The target is archaeal ribonuclease P protein component 1: MKKRDFMRGEFIGLEVEVISSNHPGYIGLKGRIVDETKNTLRIEKNGVEKIIPKAGNEFMFTLNNEKIKIRGDEIQFRPEDRIKKIR

The starting binder is an antibody Fv: VH: EVQLVQSGAEVKKPGSSVKVSCKASGYTFDDYTIHWVRQAPGQGLEWIGEIYPKKGVTKYNQKFKDRATLTVDKSTSTAYMELSSLRSEDTAVYYCARLDILAIYNPLDVWGQGTLVTVSS VL: DIQMTQSPSSVSASVGDRVTITCKASQSVEDFFAWYQQKPGKSPKLLIYKTSTLQSGVPSRFSDSGSGTDFTLTISSLQPEDFATYFCQQNFLPPFTFGGGTKVEIK

Structure prediction before any mutation:
């Protein structure tokens, strides 16, 4: 899958891991995305939720056994706007 | 009881270095980041940087990156902040604080008592 | 760097008064925001953050509001033990900057 096609898709339900961060404590945090705002991802693992800023973080998404590395700065849109604006 | 206990006050000459310790107890040291914040007399709070003991990874305020060094000793659950090339404007109380990574919005939930560092000729 | 502009810088009020302190961020910090209380000679203490949950031992007269850029701390009925300096802090992007502080003085 092309990176641009992925970035136009739905993120809710996907597995994600923070692989690089301006916030050292976020590195290695992973879970399933349960919500998204313009500036944040909410992830869940074992009943514990975290809200992670998109800015300053690099994410590894997993979709259909494919891993896709995305800088959070590239996806700083509301979900509905992301589908329209990333071409 | 969760505590951060810091080393005692220091008097330093300009151009020297200081190393402040922050001993943690009552929680799992590796699971929280340690932040360093200073407060000059009569002034507000200034964030210096943070260290994540589990990974050994640091992040510095750009203002301090060439002079500050954050380290940990996991065997003693102790964090250290070293500030080099001291100037009179570095006179401040230096605090360690832990970041509650388990909280949804990451506040500094426990603070050390502070360490006064005085830089004078 | 995200600037946190806190006002007023000081307030003098009587016991029982309602006190309001504001903090404005130079860009959205979403809900990554906290208030701290610092009594004279003491370290800062976490007061409240955006889960709307007061920290253990914090009286219910303290409340916060706001999201994004504009935040307010309210003390509904000022007590003598509330004499302190209050700081806001954003926890969204490093450096994790603080407001300049508000000194609350009891008349």
């Amino acid at each position: 899958m092309k990176k641009r096609d992925f970035m136009r898709g739905e993120f809710i339900g996907l597995e994600v891991e923070v692989i690089s961060s301006n916030h050292p404590g976020y590195i290695g945090l992973k879970g399933r995305i349960v919500d998204e705002t313009k500036n944040t991802l909410r992830i869940e693992k074992n009943g514990v939720e975290k809200i992670i800023p998109k800015a300053g973080n690099e994410f590894m998404f997993t979709l259909n056994n494919e891993k896709i590395k995305i800088r959070g700065d590239e996806i700083q849109f509301r979900p509905e706007d992301r589908i329209k604006k990333i071409r | 009881e969760v505590q951060l206990v810091q080393s005692g006050a220091e008097v330093k000459k300009p151009g020297s270095s200081v190393k402040v310790s922050c001993k943690a107890s009552g929680y799992t040291f590796d699971d929280y980041t340690i932040h360093w914040v200073r407060q000059a007399p009569g002034q507000g709070l200034e964030w210096i940087g943070e260290i994540y003991p589990k990974k050994g990874v640091t992040k510095y305020n750009q203002k301090f990156k060439d002079r500050a060094t954050l380290t940990v000793d996991k065997s003693t659950s102790t964090a250290y902040m070293e500030l080099s090339s001291l100037r009179s404007e570095d006179t401040a109380v230096y605090y360690c604080a832990r970041l509650d990574i388990l909280a949804i919005y990451n506040p500094l939930d426990v603070w050390g008592q502070g360490t006064l560092v005085t830089v004078s000729s | 760097d995200i600037q946190m502009t806190q006002s007023p810088s000081s307030v003098s009020a009587s016991v029982g008064d309602r006190v309001t302190i504001t903090c404005k961020a130079s860009q959205s910090v979403e809900d990554f925001f906290a208030w701290y209380q610092q009594k004279p000679g003491k370290s800062p203490k976490l007061l409240i953050y955006k889960t709307s949950t007061l920290q253990s031992g914090v009286p219910s007269r303290f409340s916060d509001s706001g999201s994004g850029t504009d935040f307010t701390l309210t003390i509904s009925s000022l007590q003598p033990e509330d004499f302190a300096t209050y700081f806001c802090q954003q926890n969204f992007l490093p450096p994790f900057t603080f407001g300049g502080g508000t000194k609350v003085e009891i008349k």

The site combines a short helix and its flanking loops, from Asn22 to Ile27, with strands carrying Arg42, Lys50 and Ile51 and a loop residue, Asn39. Binder residues are always marked VH or VL, and unmarked residues belong to the target. Numbering runs sequentially along each chain, without an antibody scheme.

Every structure and outcome here is computed rather than measured. Each variant is compared with its parent, the best design so far.

Bearing the VH I101N mutation, the binder is predicted to bind the target less strongly. In the parent, VH Ile101 of CDR-H3 rests against Gly25 and Tyr26 on the helix and has a backbone hydrogen bond to Lys50. The variant cannot be placed on the target with confidence, so its contacts are unknown, but a polar amide is probably a poor substitute for that hydrophobic packing.

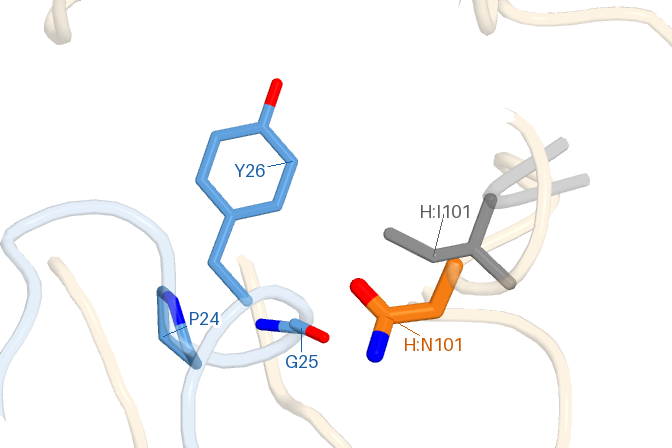
VH I101N, laid onto the parent's pose near Pro24, Gly25 and Tyr26, with the old side chain gray, the new one orange and target residues blue. Here and below, any dashes link polar atoms that lie close in one sampled model; the text goes by what most predictions agree on, which may be fewer bonds.

If VH N106I is made, predicted binding is far poorer. VH Asn106, also in CDR-H3, hydrogen-bonds to Tyr26, which an isoleucine side chain cannot do. Again no reliable pose emerges, so the loss of a polar partner for the tyrosine is only a plausible explanation.

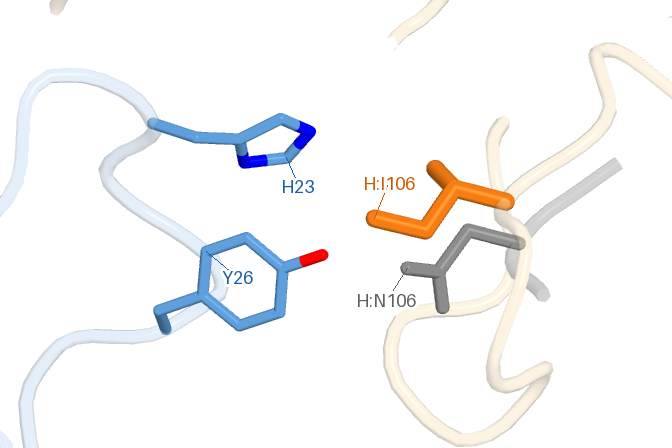
VH N106I beside target His23 and Tyr26.

In modelled binding, the VL S28R variant is severely impaired. VL Ser28 in CDR-L1 only grazes Asn39, and the arginine variant's position on the target is uncertain. A long, positive side chain may be unwelcome here, but so faint a contact does not explain so large a drop. The starting design remains the parent.

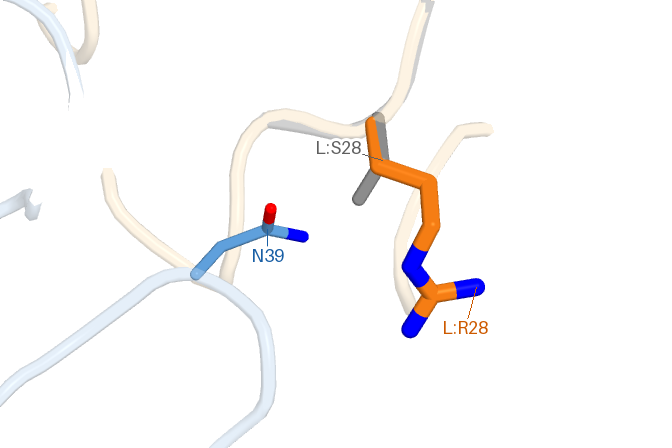
VL S28R, laid onto the parent's pose near target Asn39.

With VH I104E, the binder is expected to bind more strongly. VH Ile104 in CDR-H3 simply leans on Ile51, whereas the glutamate keeps that contact and adds a salt bridge to Arg42. It also comes close to the negative Glu49, but the attraction apparently outweighs the repulsion. This variant becomes the parent.

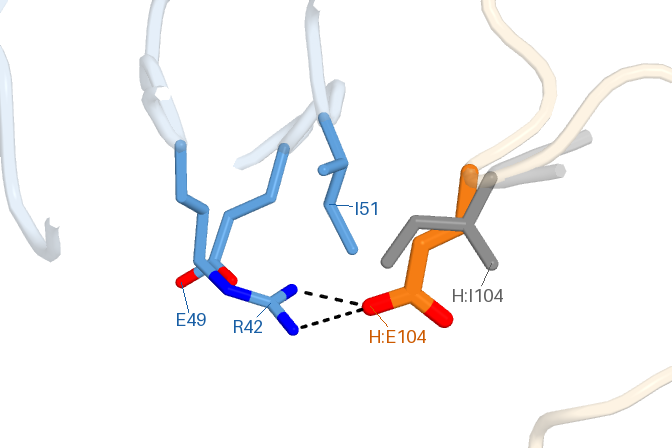
VH I104E with target Arg42, Glu49 and Ile51.

If VL N91S is added, binding is predicted to be better. VL Asn91 in CDR-L3 has no consistent contact with the target, and the serine just brushes His23. Around it, VL Phe92 gains a backbone hydrogen bond to His23 and VH Val57 gains contact with Ile27, while VH Glu50 loses a hydrogen bond to His23 and VH Glu104 stops packing against Ile51. The benefit may be indirect, with a smaller side chain letting the loop settle differently. The mutation is carried forward.

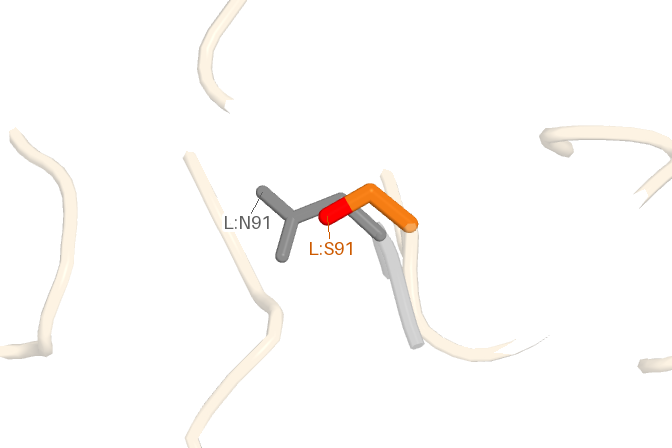
VL N91S, with no target residue close enough to be drawn.

Binding-wise, the VH V57W/Y105V variant is predicted to be impaired. VH Val57 in CDR-H2 touches both Pro24 and Ile27, but tryptophan retains only Ile27. In CDR-H3, VH Tyr105 lies against Ile51, which the shorter valine hardly reaches. VH Lys55 also loses Ile27, and a closer fit between VH Glu104 and Ile51 apparently fails to compensate. Either mutation, or both, could be responsible.

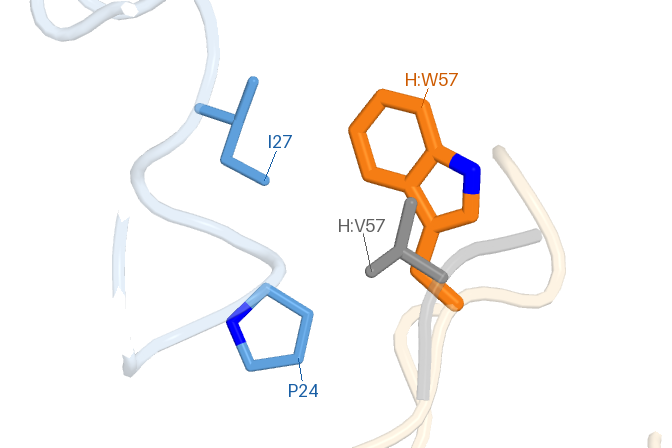
VH V57W beside target Pro24 and Ile27.

Carrying VL F92Y, the binder is predicted to bind with about the same strength. Both rings at this CDR-L3 position sit against Pro53, and the backbone hydrogen bond to His23 persists. The added hydroxyl finds no new partner, and the parent keeps its phenylalanine.

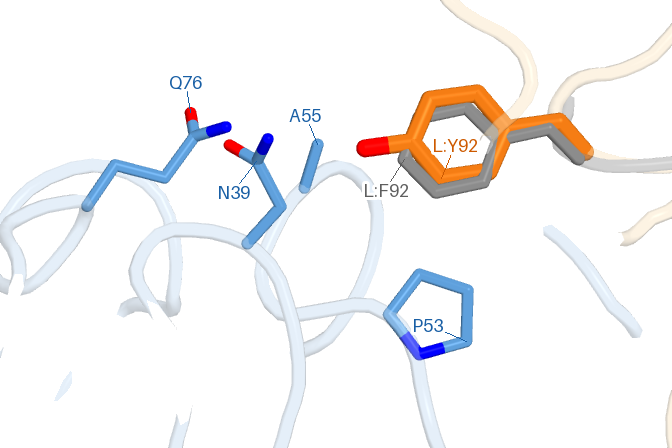
VL F92Y with target Asn39, Pro53, Ala55 and Gln76.

If VL F96E is made, binding is expected to be much poorer. VL Phe96 in CDR-L3 packs against His23, while glutamate makes only marginal contact. Elsewhere, VH Val57 loses Ile27 and VH Glu104 regains Ile51. A likely cost is placing a charge, with no salt bridge to offset it, where an aromatic ring sat.

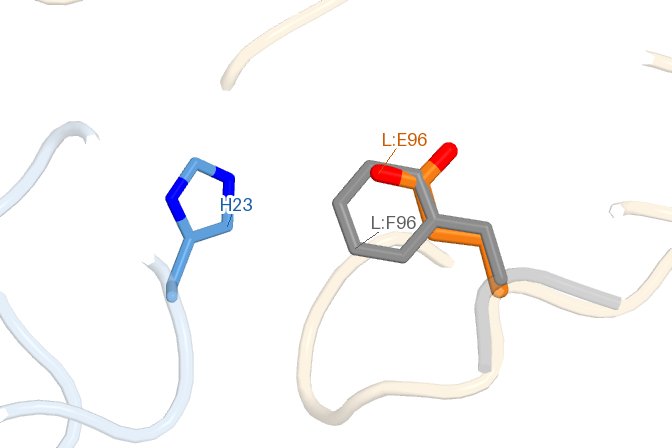
VL F96E next to target His23.

In computed binding, the VL F96H variant is essentially unchanged. Histidine touches His23 only lightly too, so reduced packing alone cannot account for the glutamate result. The position seems to accept a flat, largely neutral ring more readily than a carboxylate. VL Phe96 stays.

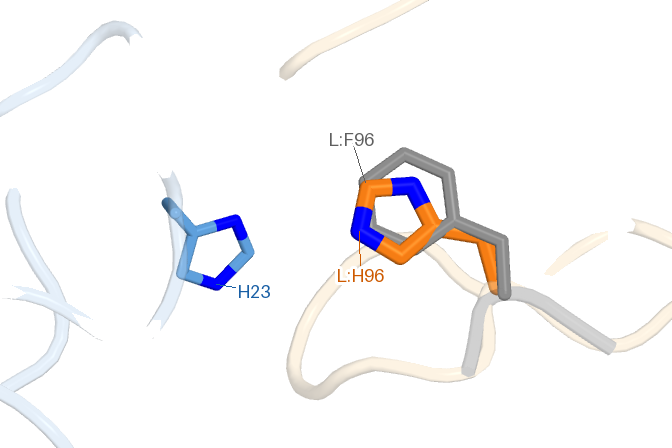
VL F96H next to target His23.

Bearing VH A103F, the binder is predicted to bind far less strongly. This CDR-H3 residue has a backbone hydrogen bond to Lys50 with either side chain, and the ring adds no contact. Over in CDR-H2, VH Lys55 and VH Val57 both lose their packing against Ile27, although the lysine gains a hydrogen bond to its backbone. The extra bulk may shift how the antibody sits.

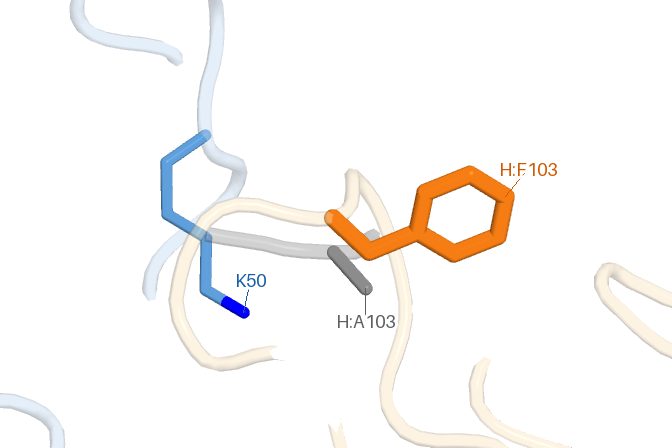
VH A103F beside target Lys50.

If VL E30S/L93D is introduced, modelled binding is far poorer. In CDR-L1, serine preserves the hydrogen bond from VL Glu30 to Asn39 but gives up packing against Asn39 and Thr40. In CDR-L3, VL Leu93 contacts Ala55, whereas aspartate merely skims Asn22. His23 trades its hydrogen bond with VL Phe92 for one with VH Glu50, and VH Val57 loses Ile27. Lost packing is a reasonable explanation, though the two mutations' effects cannot be separated.

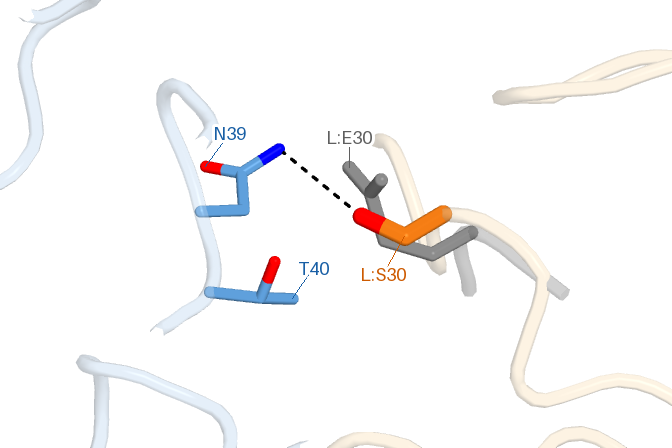
VL E30S with target Asn39 and Thr40.

Binding-wise, the VH L102W/N106D variant is predicted to be improved. VH Leu102 in CDR-H3 contacts only Val48, but tryptophan spreads across Leu29, Ile43, Lys45, Val48, Glu49 and Lys50. Its broad ring suits a surface of hydrophobic residues and the carbon stems of charged ones. VH Asp106 keeps the hydrogen bond to Tyr26, now packs against it too, and turns a hydrogen bond with Lys50 into a salt bridge. Nearby, VH Ile101 reaches Leu29 and VH Glu104 gains packing and a backbone hydrogen bond with Ile51, while VL Leu93 loses Ala55. This comparison credits only the pair, and both mutations enter the parent.

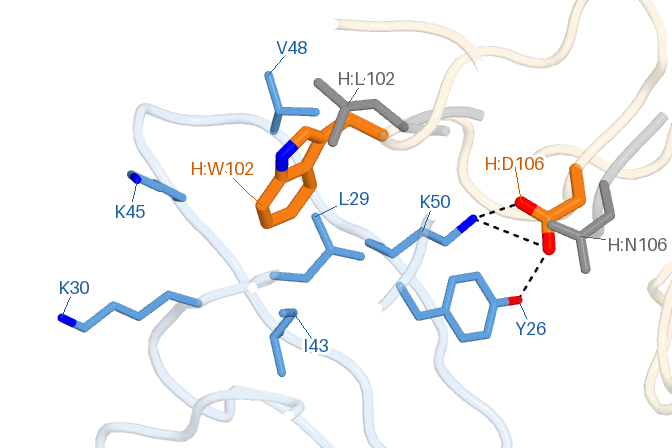
VH L102W/N106D among target Tyr26, Leu29, Lys30, Ile43, Lys45, Val48 and Lys50.

With VH V57T, the binder is expected to bind less strongly. Threonine is about the size of valine but has a hydroxyl in place of a methyl group. It loses Ile27 and scarcely meets Pro24, suggesting that this patch prefers a nonpolar partner.

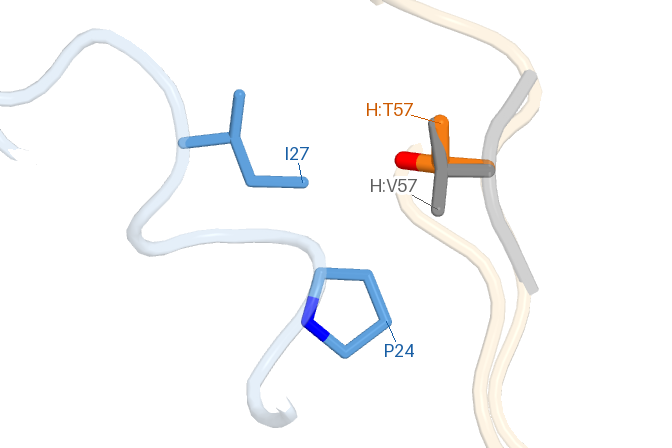
VH V57T beside target Pro24 and Ile27.

If VH A103S is made, predicted binding is comparable. The backbone hydrogen bond to Lys50 survives, although VH Glu104 loses its packing and backbone bond with Ile51. Taken with the phenylalanine result, this suggests that small size matters most here. The parent retains alanine.

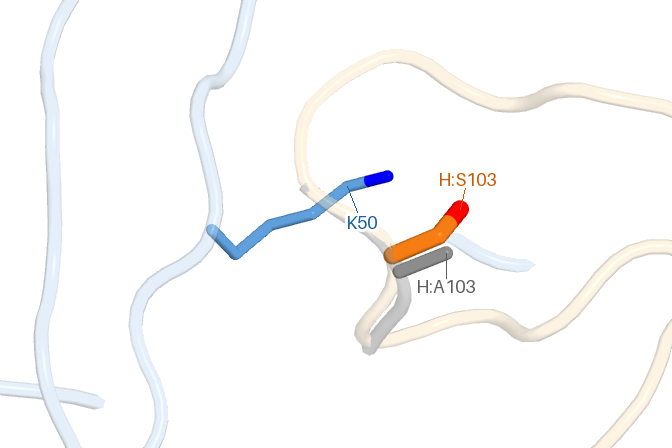
VH A103S beside target Lys50.

In modelled binding, the VH W102G variant is greatly impaired. Glycine has no side chain to cover the surface under the tryptophan, leaving only glancing contacts with Val48 and Glu49. It may also make the loop more flexible.

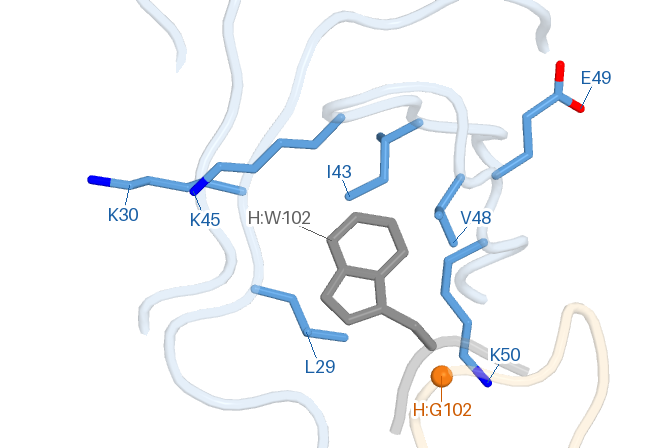
VH W102G with target Leu29, Lys30, Ile43, Lys45, Val48, Glu49 and Lys50.

Bearing VH W102L, the binder is predicted to bind much less strongly. Leucine only grazes Val48 and Glu49, VH Ile101 loses Leu29, and VL Pro94 loses His23. New hydrogen bonds from VH Lys59 to Asn22 and from VL Ser91 to His23 seem not to make up for this. Because VH Asp106 is still present, the variant isolates the tryptophan as a major contributor in this parent. Whether the aspartate helps on its own remains open.

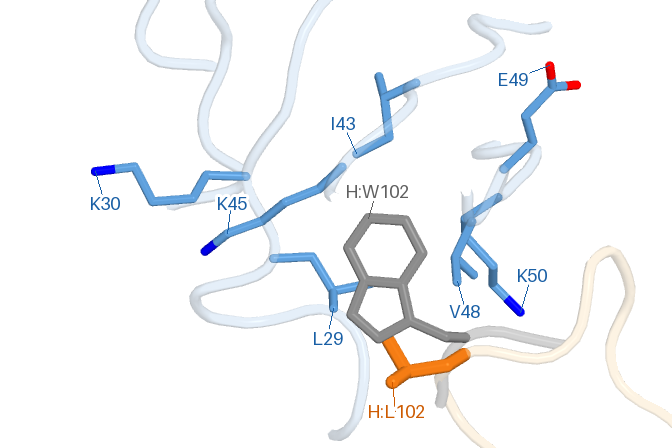
VH W102L with target Leu29, Lys30, Ile43, Lys45, Val48, Glu49 and Lys50.

If VL P94Y is made, binding is expected to be far poorer. VL Pro94 in CDR-L3 sits against Asn22 and His23, and tyrosine keeps both while adding Pro24. However, His23 loses its backbone hydrogen bond with VL Phe92 and its packing with VL Phe96. Proline's rigidity probably holds the loop in a shape that serves those neighbours.

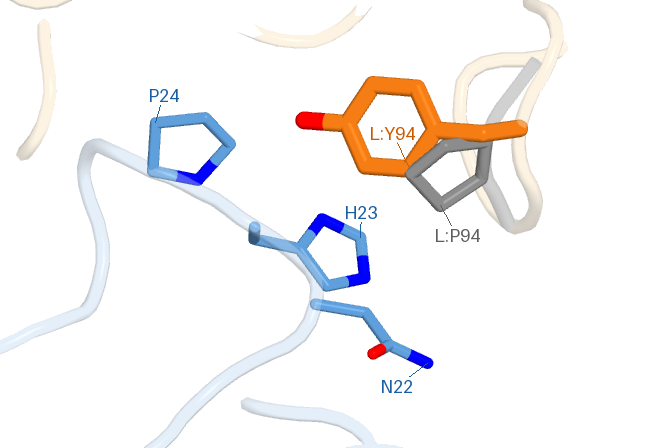
VL P94Y with target Asn22, His23 and Pro24.

The best design overall carries VH L102W/I104E/N106D and VL N91S. Its interface is modelled with confidence, and it is predicted to bind far better than the starting design.

Its sequence is: VH: EVQLVQSGAEVKKPGSSVKVSCKASGYTFDDYTIHWVRQAPGQGLEWIGEIYPKKGVTKYNQKFKDRATLTVDKSTSTAYMELSSLRSEDTAVYYCARLDIWAEYDPLDVWGQGTLVTVSS VL: DIQMTQSPSSVSASVGDRVTITCKASQSVEDFFAWYQQKPGKSPKLLIYKTSTLQSGVPSRFSDSGSGTDFTLTISSLQPEDFATYFCQQSFLPPFTFGGGTKVEIK

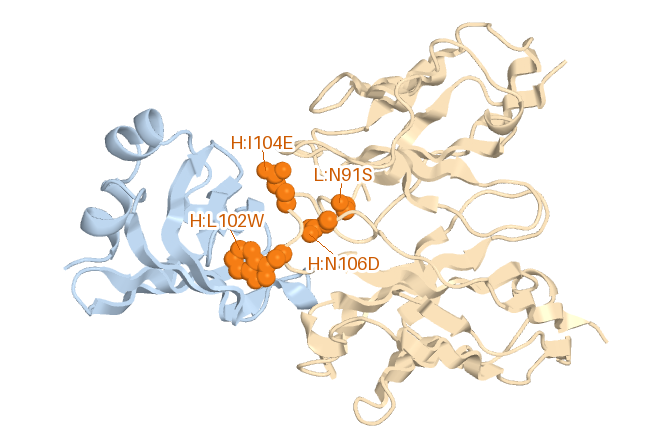
The whole final complex, with the target pale blue, the binder pale orange and the side chains that differ from the start as orange spheres.

Against this target, the predictions favor a CDR-H3 that matches the strands in both shape and charge. That means a broad aromatic, tryptophan, at VH 102 and a glutamate at VH 104 facing Arg42. VH 106 appears to need a polar partner for Tyr26, with aspartate also able to pair with Lys50. VH 101 is best kept hydrophobic and VH 103 small. Around the helix and its loops, the predictions favor a compact nonpolar residue at VH 57, serine at VL 91, proline at VL 94 and a ring at VL 96, while either phenylalanine or tyrosine at VL 92 can cover Pro53.

They argue against shrinking VH 102, crowding VH 103, making VH 57 or VH 101 polar, and placing isoleucine at VH 106, glutamate at VL 96 or arginine at VL 28. Added charge and bulk fare best where the target offers an opposite charge or a broad surface to receive them.